The target is an Hpt domain-containing protein from Fibrobacter.

Target sequence: MEQEKWDRLSREGVDVESALERLMGNCSLLERFLNKFAADRSIYEQLVKSLAEKDVKGALAASHSLKGMTANLSMLKLSELFARQVAFFRADRFEEALAMMPEIDAEYRRILTLIEELQG

Starting minibinder: DPDDANVDPAARRAAVAELSRLNIELADRILAGDRDLLALGRKIREYLEEARAGRRYISEDYRGFARHFTVLAQPAENWLGVDIQ

Predicted complex (target, then binder):
Amino acid sequence: MEQEKWDRLSREGVDVESALERLMGNCSLLERFLNKFAADRSIYEQLVKSLAEKDVKGALAASHSLKGMTANLSMLKLSELFARQVAFFRADRFEEALAMMPEIDAEYRRILTLIEELQG
Amino acid sequence: DPDDANVDPAARRAAVAELSRLNIELADRILAGDRDLLALGRKIREYLEEARAGRRYISEDYRGFARHFTVLAQPAENWLGVDIQ
Repeated sequence: MEQEKWDRLSREGVDVESALERLMGNCSLLERFLNKFAADRSIYEQLVKSLAEKDVKGALAASHSLKGMTANLSMLKLSELFARQVAFFRADRFEEALAMMPEIDAEYRRILTLIEELQG
Repeated sequence: DPDDANVDPAARRAAVAELSRLNIELADRILAGDRDLLALGRKIREYLEEARAGRRYISEDYRGFARHFTVLAQPAENWLGVDIQ
């Protein structure tokens, strides 16, 4: 049951072995951090708001935070997308960073749904 | 690292146990939304530096705990607005 959860996450692109290593092998901590990430959407909402307002500094800050958090939890695709978006912001390529949002939103929602399904 | 052979095993076990306990306490506070993190973060950083200087850990222990502290610093800042580094 618990192993089935970790196997599902691995199949869906979350490198749980690497994430567990960062958390001293503590499966309970990893589960709690994953659940917290799914429950607290405030940083993602800040990214969306900053993009709508053309607040480049705010958007970069939110995207950079999301890159770090998703990398720490080994959400491989999502962290790669945010890393690429951060690079666009830092290169003053705002429209290219913005153009990533359909792909980012789809992957973000996919990961959140995955985590939420494993809670129940 | 050749200096790892000079680490006293009993001292190492005690230091690793205490640092593990402190890091787990830090994670628990972050997940509970407890913003009272600065004194604990300082204690962990001081213990890491003292252990490095005093060679109470092998090199792998130091790197593992330093990485774990860095990993926890992100949610402390991102979710709670507390800079523990």

All structures and binding effects here are computed rather than measured, so they may be mistaken.

The first candidate is Q74L in the binder's helix 4, where glutamine rests on target G68 and hydrogen bonds to target N72. If tested, it should come out far behind the starting design, our baseline. No reliable complex emerges, possibly because leucine cannot supply that hydrogen bond.

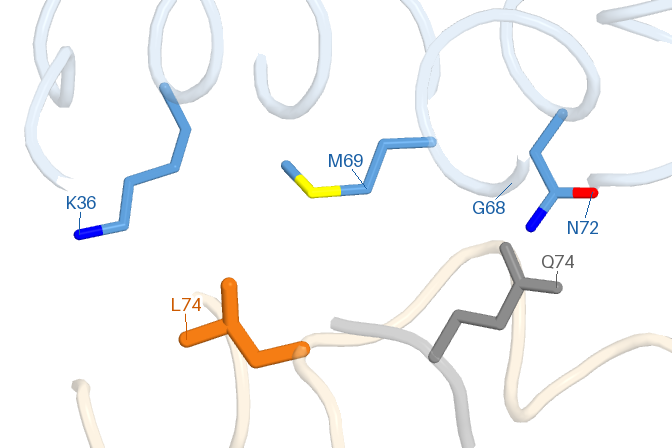
Q74L overlaid on the earlier pose near target G68 and N72, with the old side chain gray, the new one orange and target residues blue. The close-ups each come from a single predicted structure, whose polar contacts are dashed; the discussion ignores those that don't recur across predictions.

D28E lengthens a helix 2 aspartate that forms a salt bridge with target R32. The prediction is that it weakens binding sharply. The binder has no dependable placement, and since the charge is preserved, the extra length may be hard to accommodate in this design.

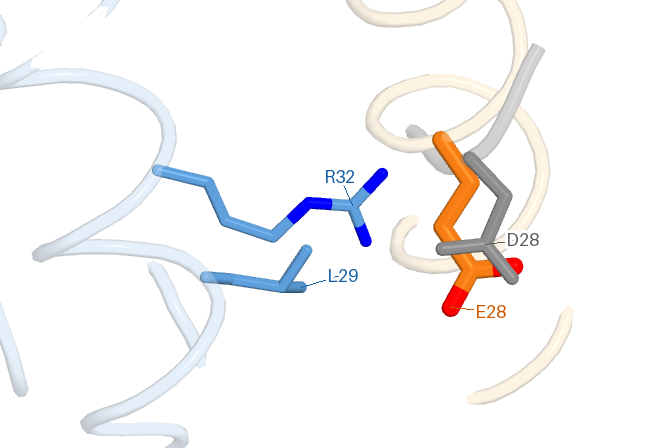
D28E beside target L29 and R32.

N23Q and W79M come together. Binder N23 grazes target M24, while W79 lies against target F33, K36, F37 and M69. The computed verdict is greatly reduced binding, with no convincing pose. I suspect the loss of the broad tryptophan ring, though the pair does not isolate it.

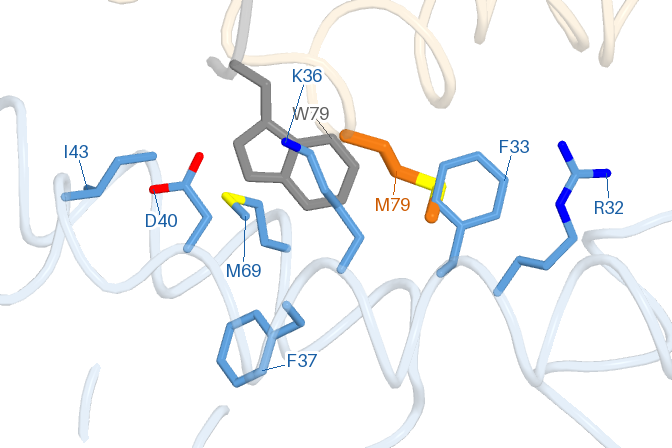
W79M overlaid on the earlier pose, among target F33, K36, F37 and M69.

W79F alone offers that same target patch a smaller aromatic ring. Against the baseline, this variant is expected to bind far more weakly. No trustworthy complex forms, which suggests that the patch needs tryptophan's size or shape as well as its aromatic character.

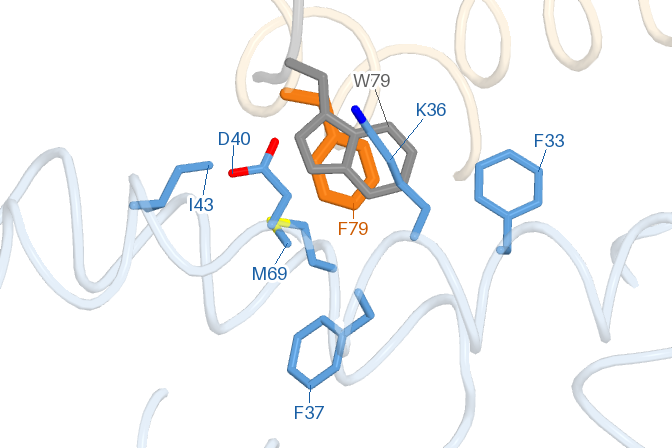
W79F among target F33, K36, F37 and M69.

H68Q replaces a helix 4 histidine that sits against target L23 and M24. Its predicted effect on target engagement is negligible. Glutamine keeps both contacts and hydrogen bonds to the L23 backbone, perhaps gaining only enough to pay for shedding water. The baseline keeps H68.

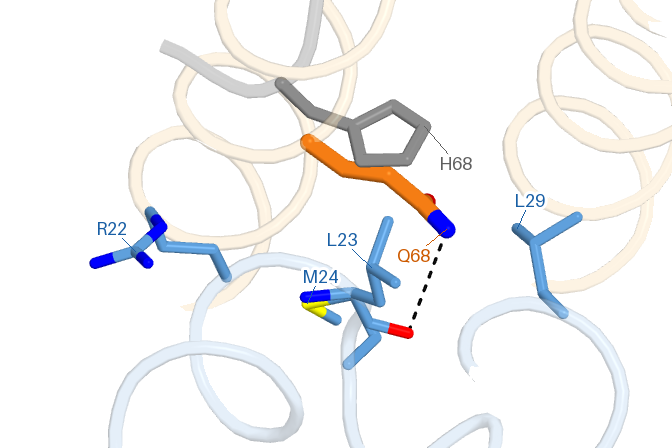
H68Q with target R22, L23, M24 and L29.

P75L changes a helix 4 proline that touches target F33. In this model, it appears to leave the binder better at binding, and it joins the baseline. Leucine still meets F33, and binder I30 now reaches that ring too, although binder Q74 loses contact with target G68. Leucine probably suits the aromatic surface while restoring the backbone NH that proline denies a helix.

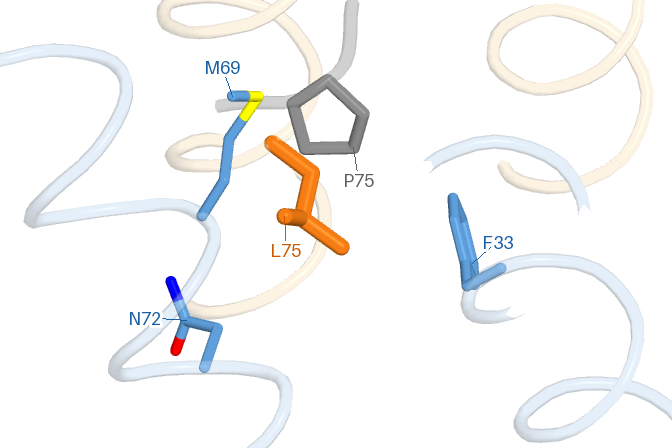
P75L near target F33, M69 and N72.

D28E returns on this new baseline, where the aspartate again pairs with target R32. If tested, it should come out about level, so D28 stays. Glutamate keeps the salt bridge this time. Plausibly the interface with L75 can absorb a change that the starting one cannot, so a substitution's cost depends on its background.

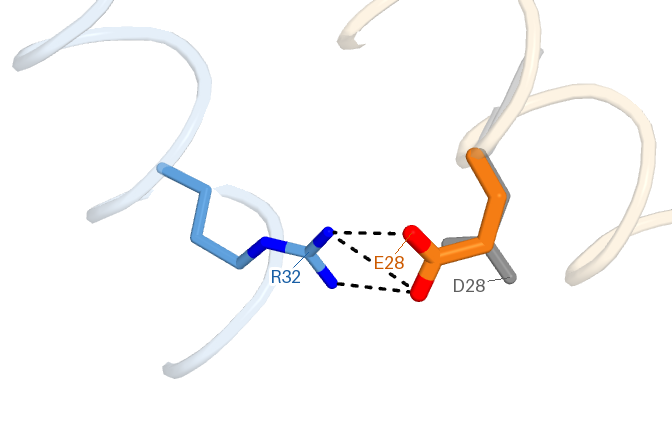
D28E beside target R32.

N78Y puts a large ring in helix 4, where asparagine touches target S65, G68 and M69. My guess from the modelling is that binding is essentially unchanged. Tyrosine keeps those neighbours and adds target H64, but the extra reach apparently buys little, and it is not carried forward.

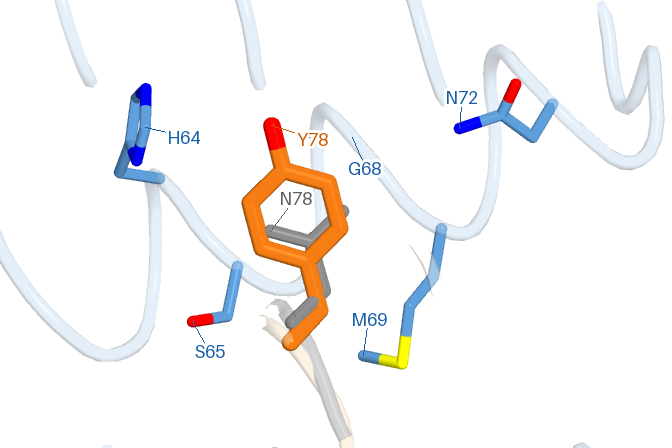
N78Y with target H64, S65, G68 and M69.

R67Q removes a helix 4 charge that pairs with target E21 but also sits near the positive target R22. The predicted verdict is unchanged binding, so R67 stays. Glutamine leans on R22, and binder A27 picks up target F33. Losing an attraction and a repulsion together may roughly cancel.

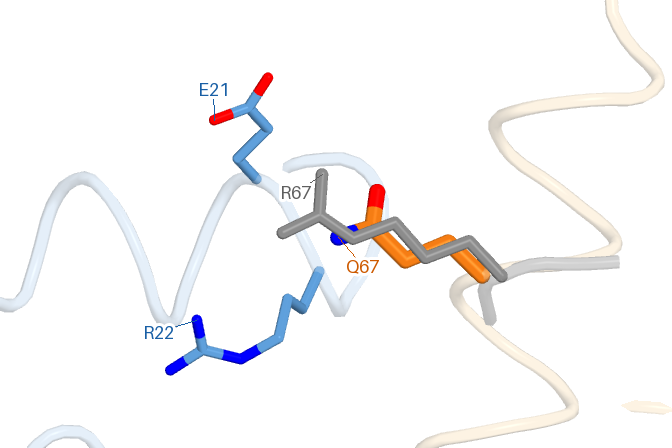
R67Q beside target E21 and R22.

N78L swaps the asparagine facing target S65, G68 and M69 for a nonpolar residue of similar size. Variant and baseline are expected to bind about equally, and N78 is retained. Leucine touches the same residues, while binder R67 gains contact with target R22. Together with the tyrosine result, this suggests a permissive position.

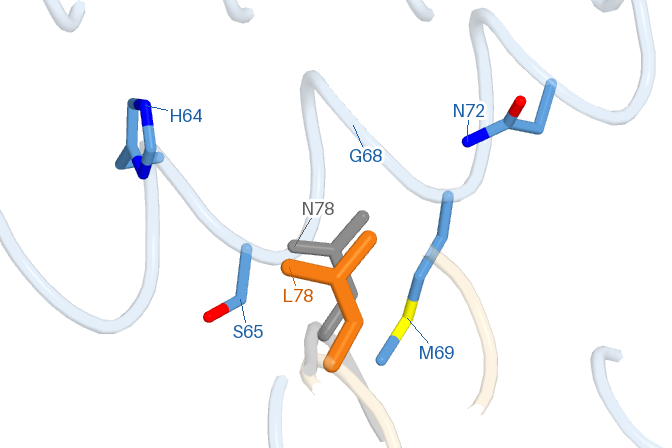
N78L with target H64, S65, G68 and M69.

L31A trims a helix 2 leucine lying across target R32, F33 and K36. The computed effect is reduced target engagement. Alanine still touches R32 and F33 but no longer reaches K36. Arginine and lysine have nonpolar stems, and leucine probably covers these and the neighbouring ring more fully.

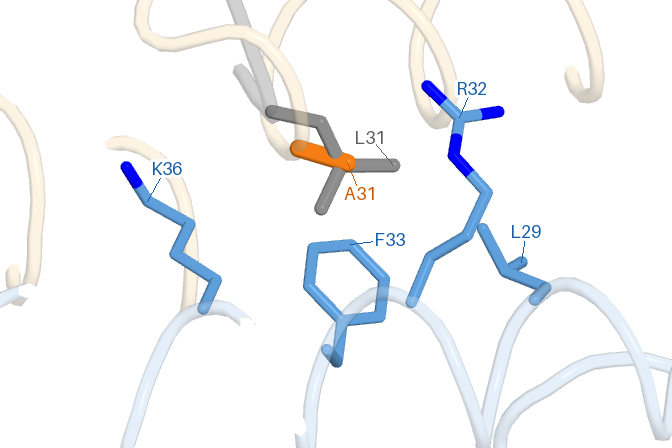
L31A near target R32, F33 and K36.

The next candidate combines I24Q, at a helix 2 position with no lasting target contact, and V71T, where a helix 4 valine touches target R22 and N72. In this model, the pair appears to improve binding, and both enter the baseline. Q24 hydrogen bonds to target N26, T71 keeps valine's contacts, and binder R67 settles against target R22. The new hydrogen bond is a tempting explanation, but neither substitution is tried alone.

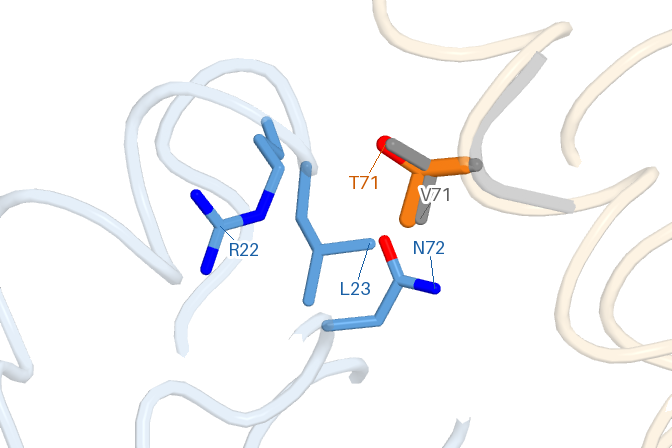
V71T near target R22, L23 and N72.

A27L enlarges a helix 2 alanine touching target L29, while F65I replaces a helix 4 ring resting on target M24. If tested, this candidate should finish far behind the baseline. The model cannot place it reliably. Crowding at binder position 27, loss of the aromatic contact, or both could be responsible.

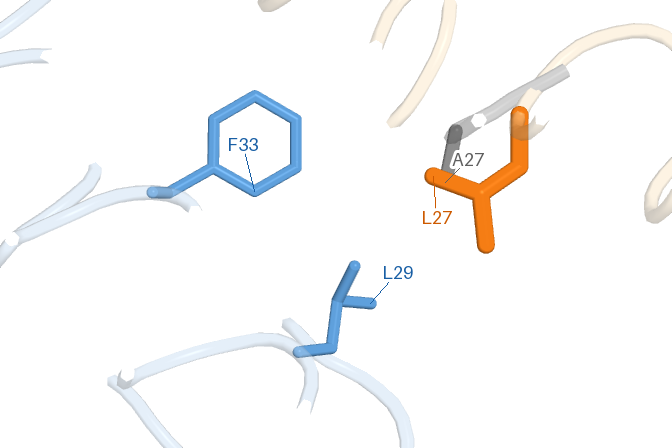
A27L beside target L29 and F33.

L31A with L75I alters two binder leucines, the first contacting target R32, F33 and K36, the second target F33 and N72. My expectation from the model is much weaker binding. No credible pose remains. L31A is already unfavorable alone in an earlier baseline, and isoleucine's branching near the backbone may compound that, though its share is unknown.

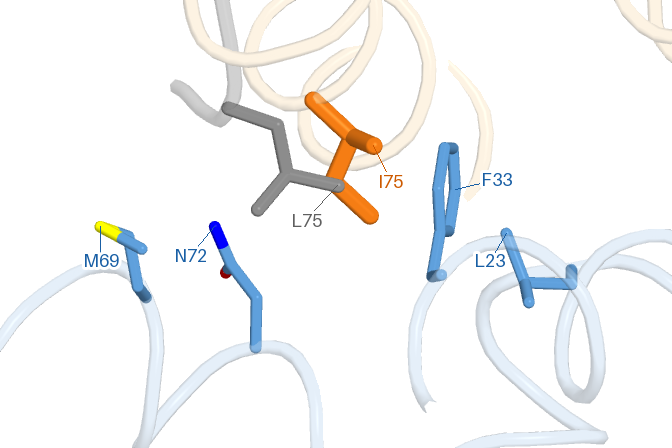
L75I among target L23, F33, M69 and N72.

Y57I changes a binder loop residue that makes no consistent contact with the target. The modelled verdict is improved binding, making this the new baseline. Isoleucine has no regular partner on the target either, so the contacts do not explain the gain.

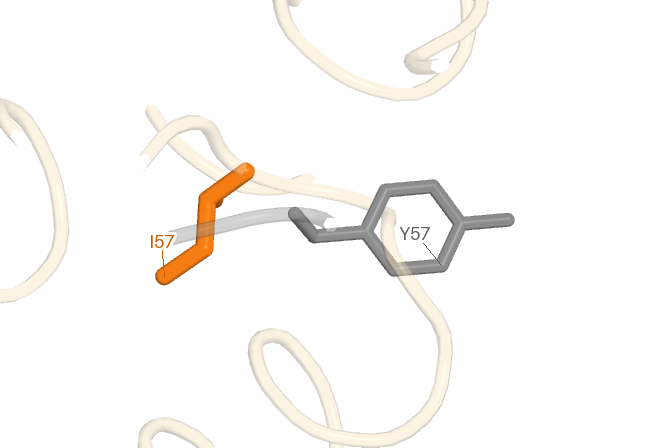
Y57I, with no target residue close enough to be drawn.

R55G and R67L remove two binder arginines, one in a loop without persistent target contact and one lying against target E21 and R22. Compared with the baseline, the variant is predicted to bind about the same, and neither substitution is kept. L67 touches both of arginine's neighbours, again suggesting that the charge there is dispensable.

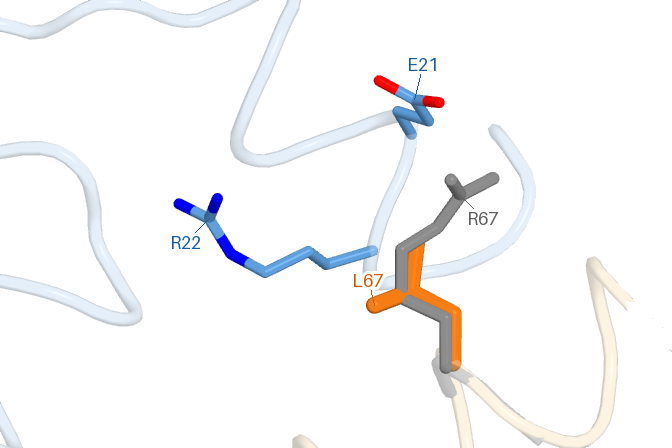
R67L beside target E21 and R22.

L31W adds bulk where the binder's leucine meets target R32, F33 and K36. Predicted target engagement falls relative to the baseline. Yet tryptophan keeps those contacts and hydrogen bonds to the R32 backbone, while its own backbone bonds to K36. The contacts alone do not explain the drop, though the large ring may fit awkwardly.

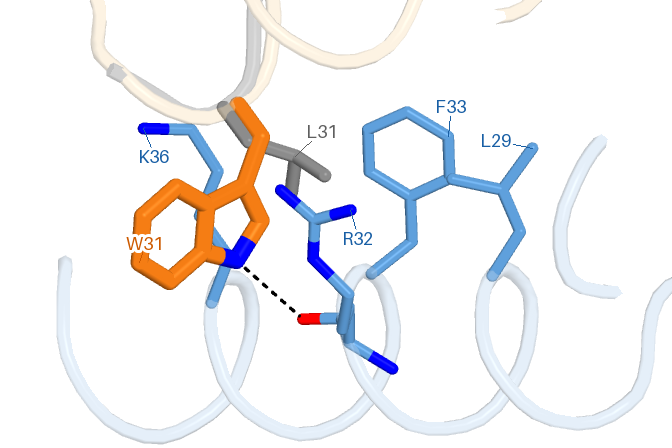
L31W near target L29, R32, F33 and K36.

L75S and W79R make two helix 4 positions polar. The leucine touches target F33 and N72, and the tryptophan covers target F33, K36, F37 and M69. In this model, the pair leaves the binder far worse at binding, without a well-defined complex. The likely cause is lost hydrophobic cover around F33, though the two effects cannot be separated.

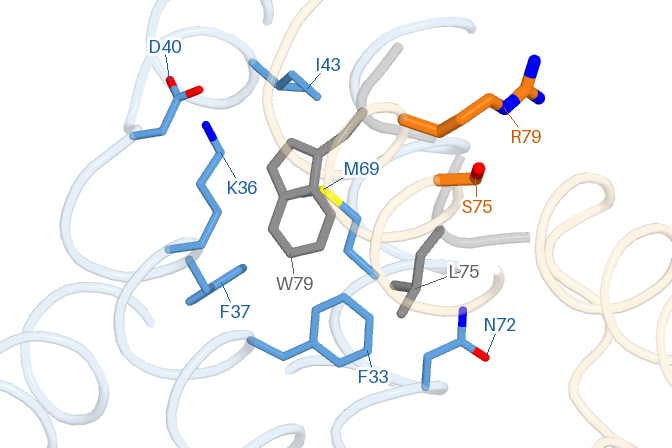
W79R and L75S among target F33, K36, F37, M69 and N72.

L31P replaces the helix 2 leucine on target R32, F33 and K36, and G64S changes a helix 4 glycine that just brushes target M24. If tested, the pair should land far behind the baseline. No reliable placement is found. Proline could both distort the helix and give up leucine's packing, although serine may contribute too.

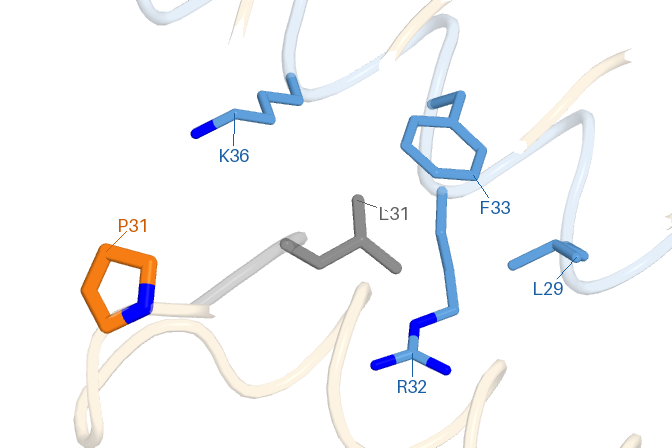
L31P overlaid on the earlier pose, near target R32, F33 and K36.

The best design in the series carries I24Q, Y57I, V71T and P75L. It is predicted to bind far better than the start, with a confidently modelled interface.

Its sequence: DPDDANVDPAARRAAVAELSRLNQELADRILAGDRDLLALGRKIREYLEEARAGRRIISEDYRGFARHFTTLAQLAENWLGVDIQ

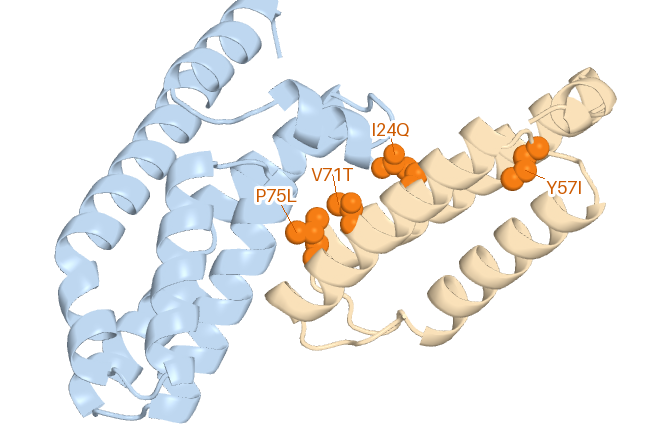
The whole final complex, with the target pale blue, the binder pale orange and the side chains that differ from the start as orange spheres.

For this target, the predictions favor hydrophobic cover around its F33, supplied by binder I30 and L31 in helix 2 and L72, L75 and W79 in helix 4. Fit seems to matter as much as hydrophobicity. Position 79 prefers tryptophan to phenylalanine, 75 prefers leucine to proline, and 31 prefers leucine to both the smaller alanine and the larger tryptophan. The binder's small A27 against target L29 and aromatic F65 against target M24 are worth keeping, though they are only changed together.

Around that core, the predictions favor polar partners: binder Q74 for target N72, and an acid at binder 28 for target R32, with aspartate the safer choice. Binder Q24 and T71 are favored as a pair, and I57 for reasons that remain unclear. Binder positions 67, 68 and 78 accept the alternatives tried without a predicted gain. The changes to avoid are shrinking W79, making 75 and 79 polar together, resizing L31 or putting proline there, and trading Q74's amide for leucine.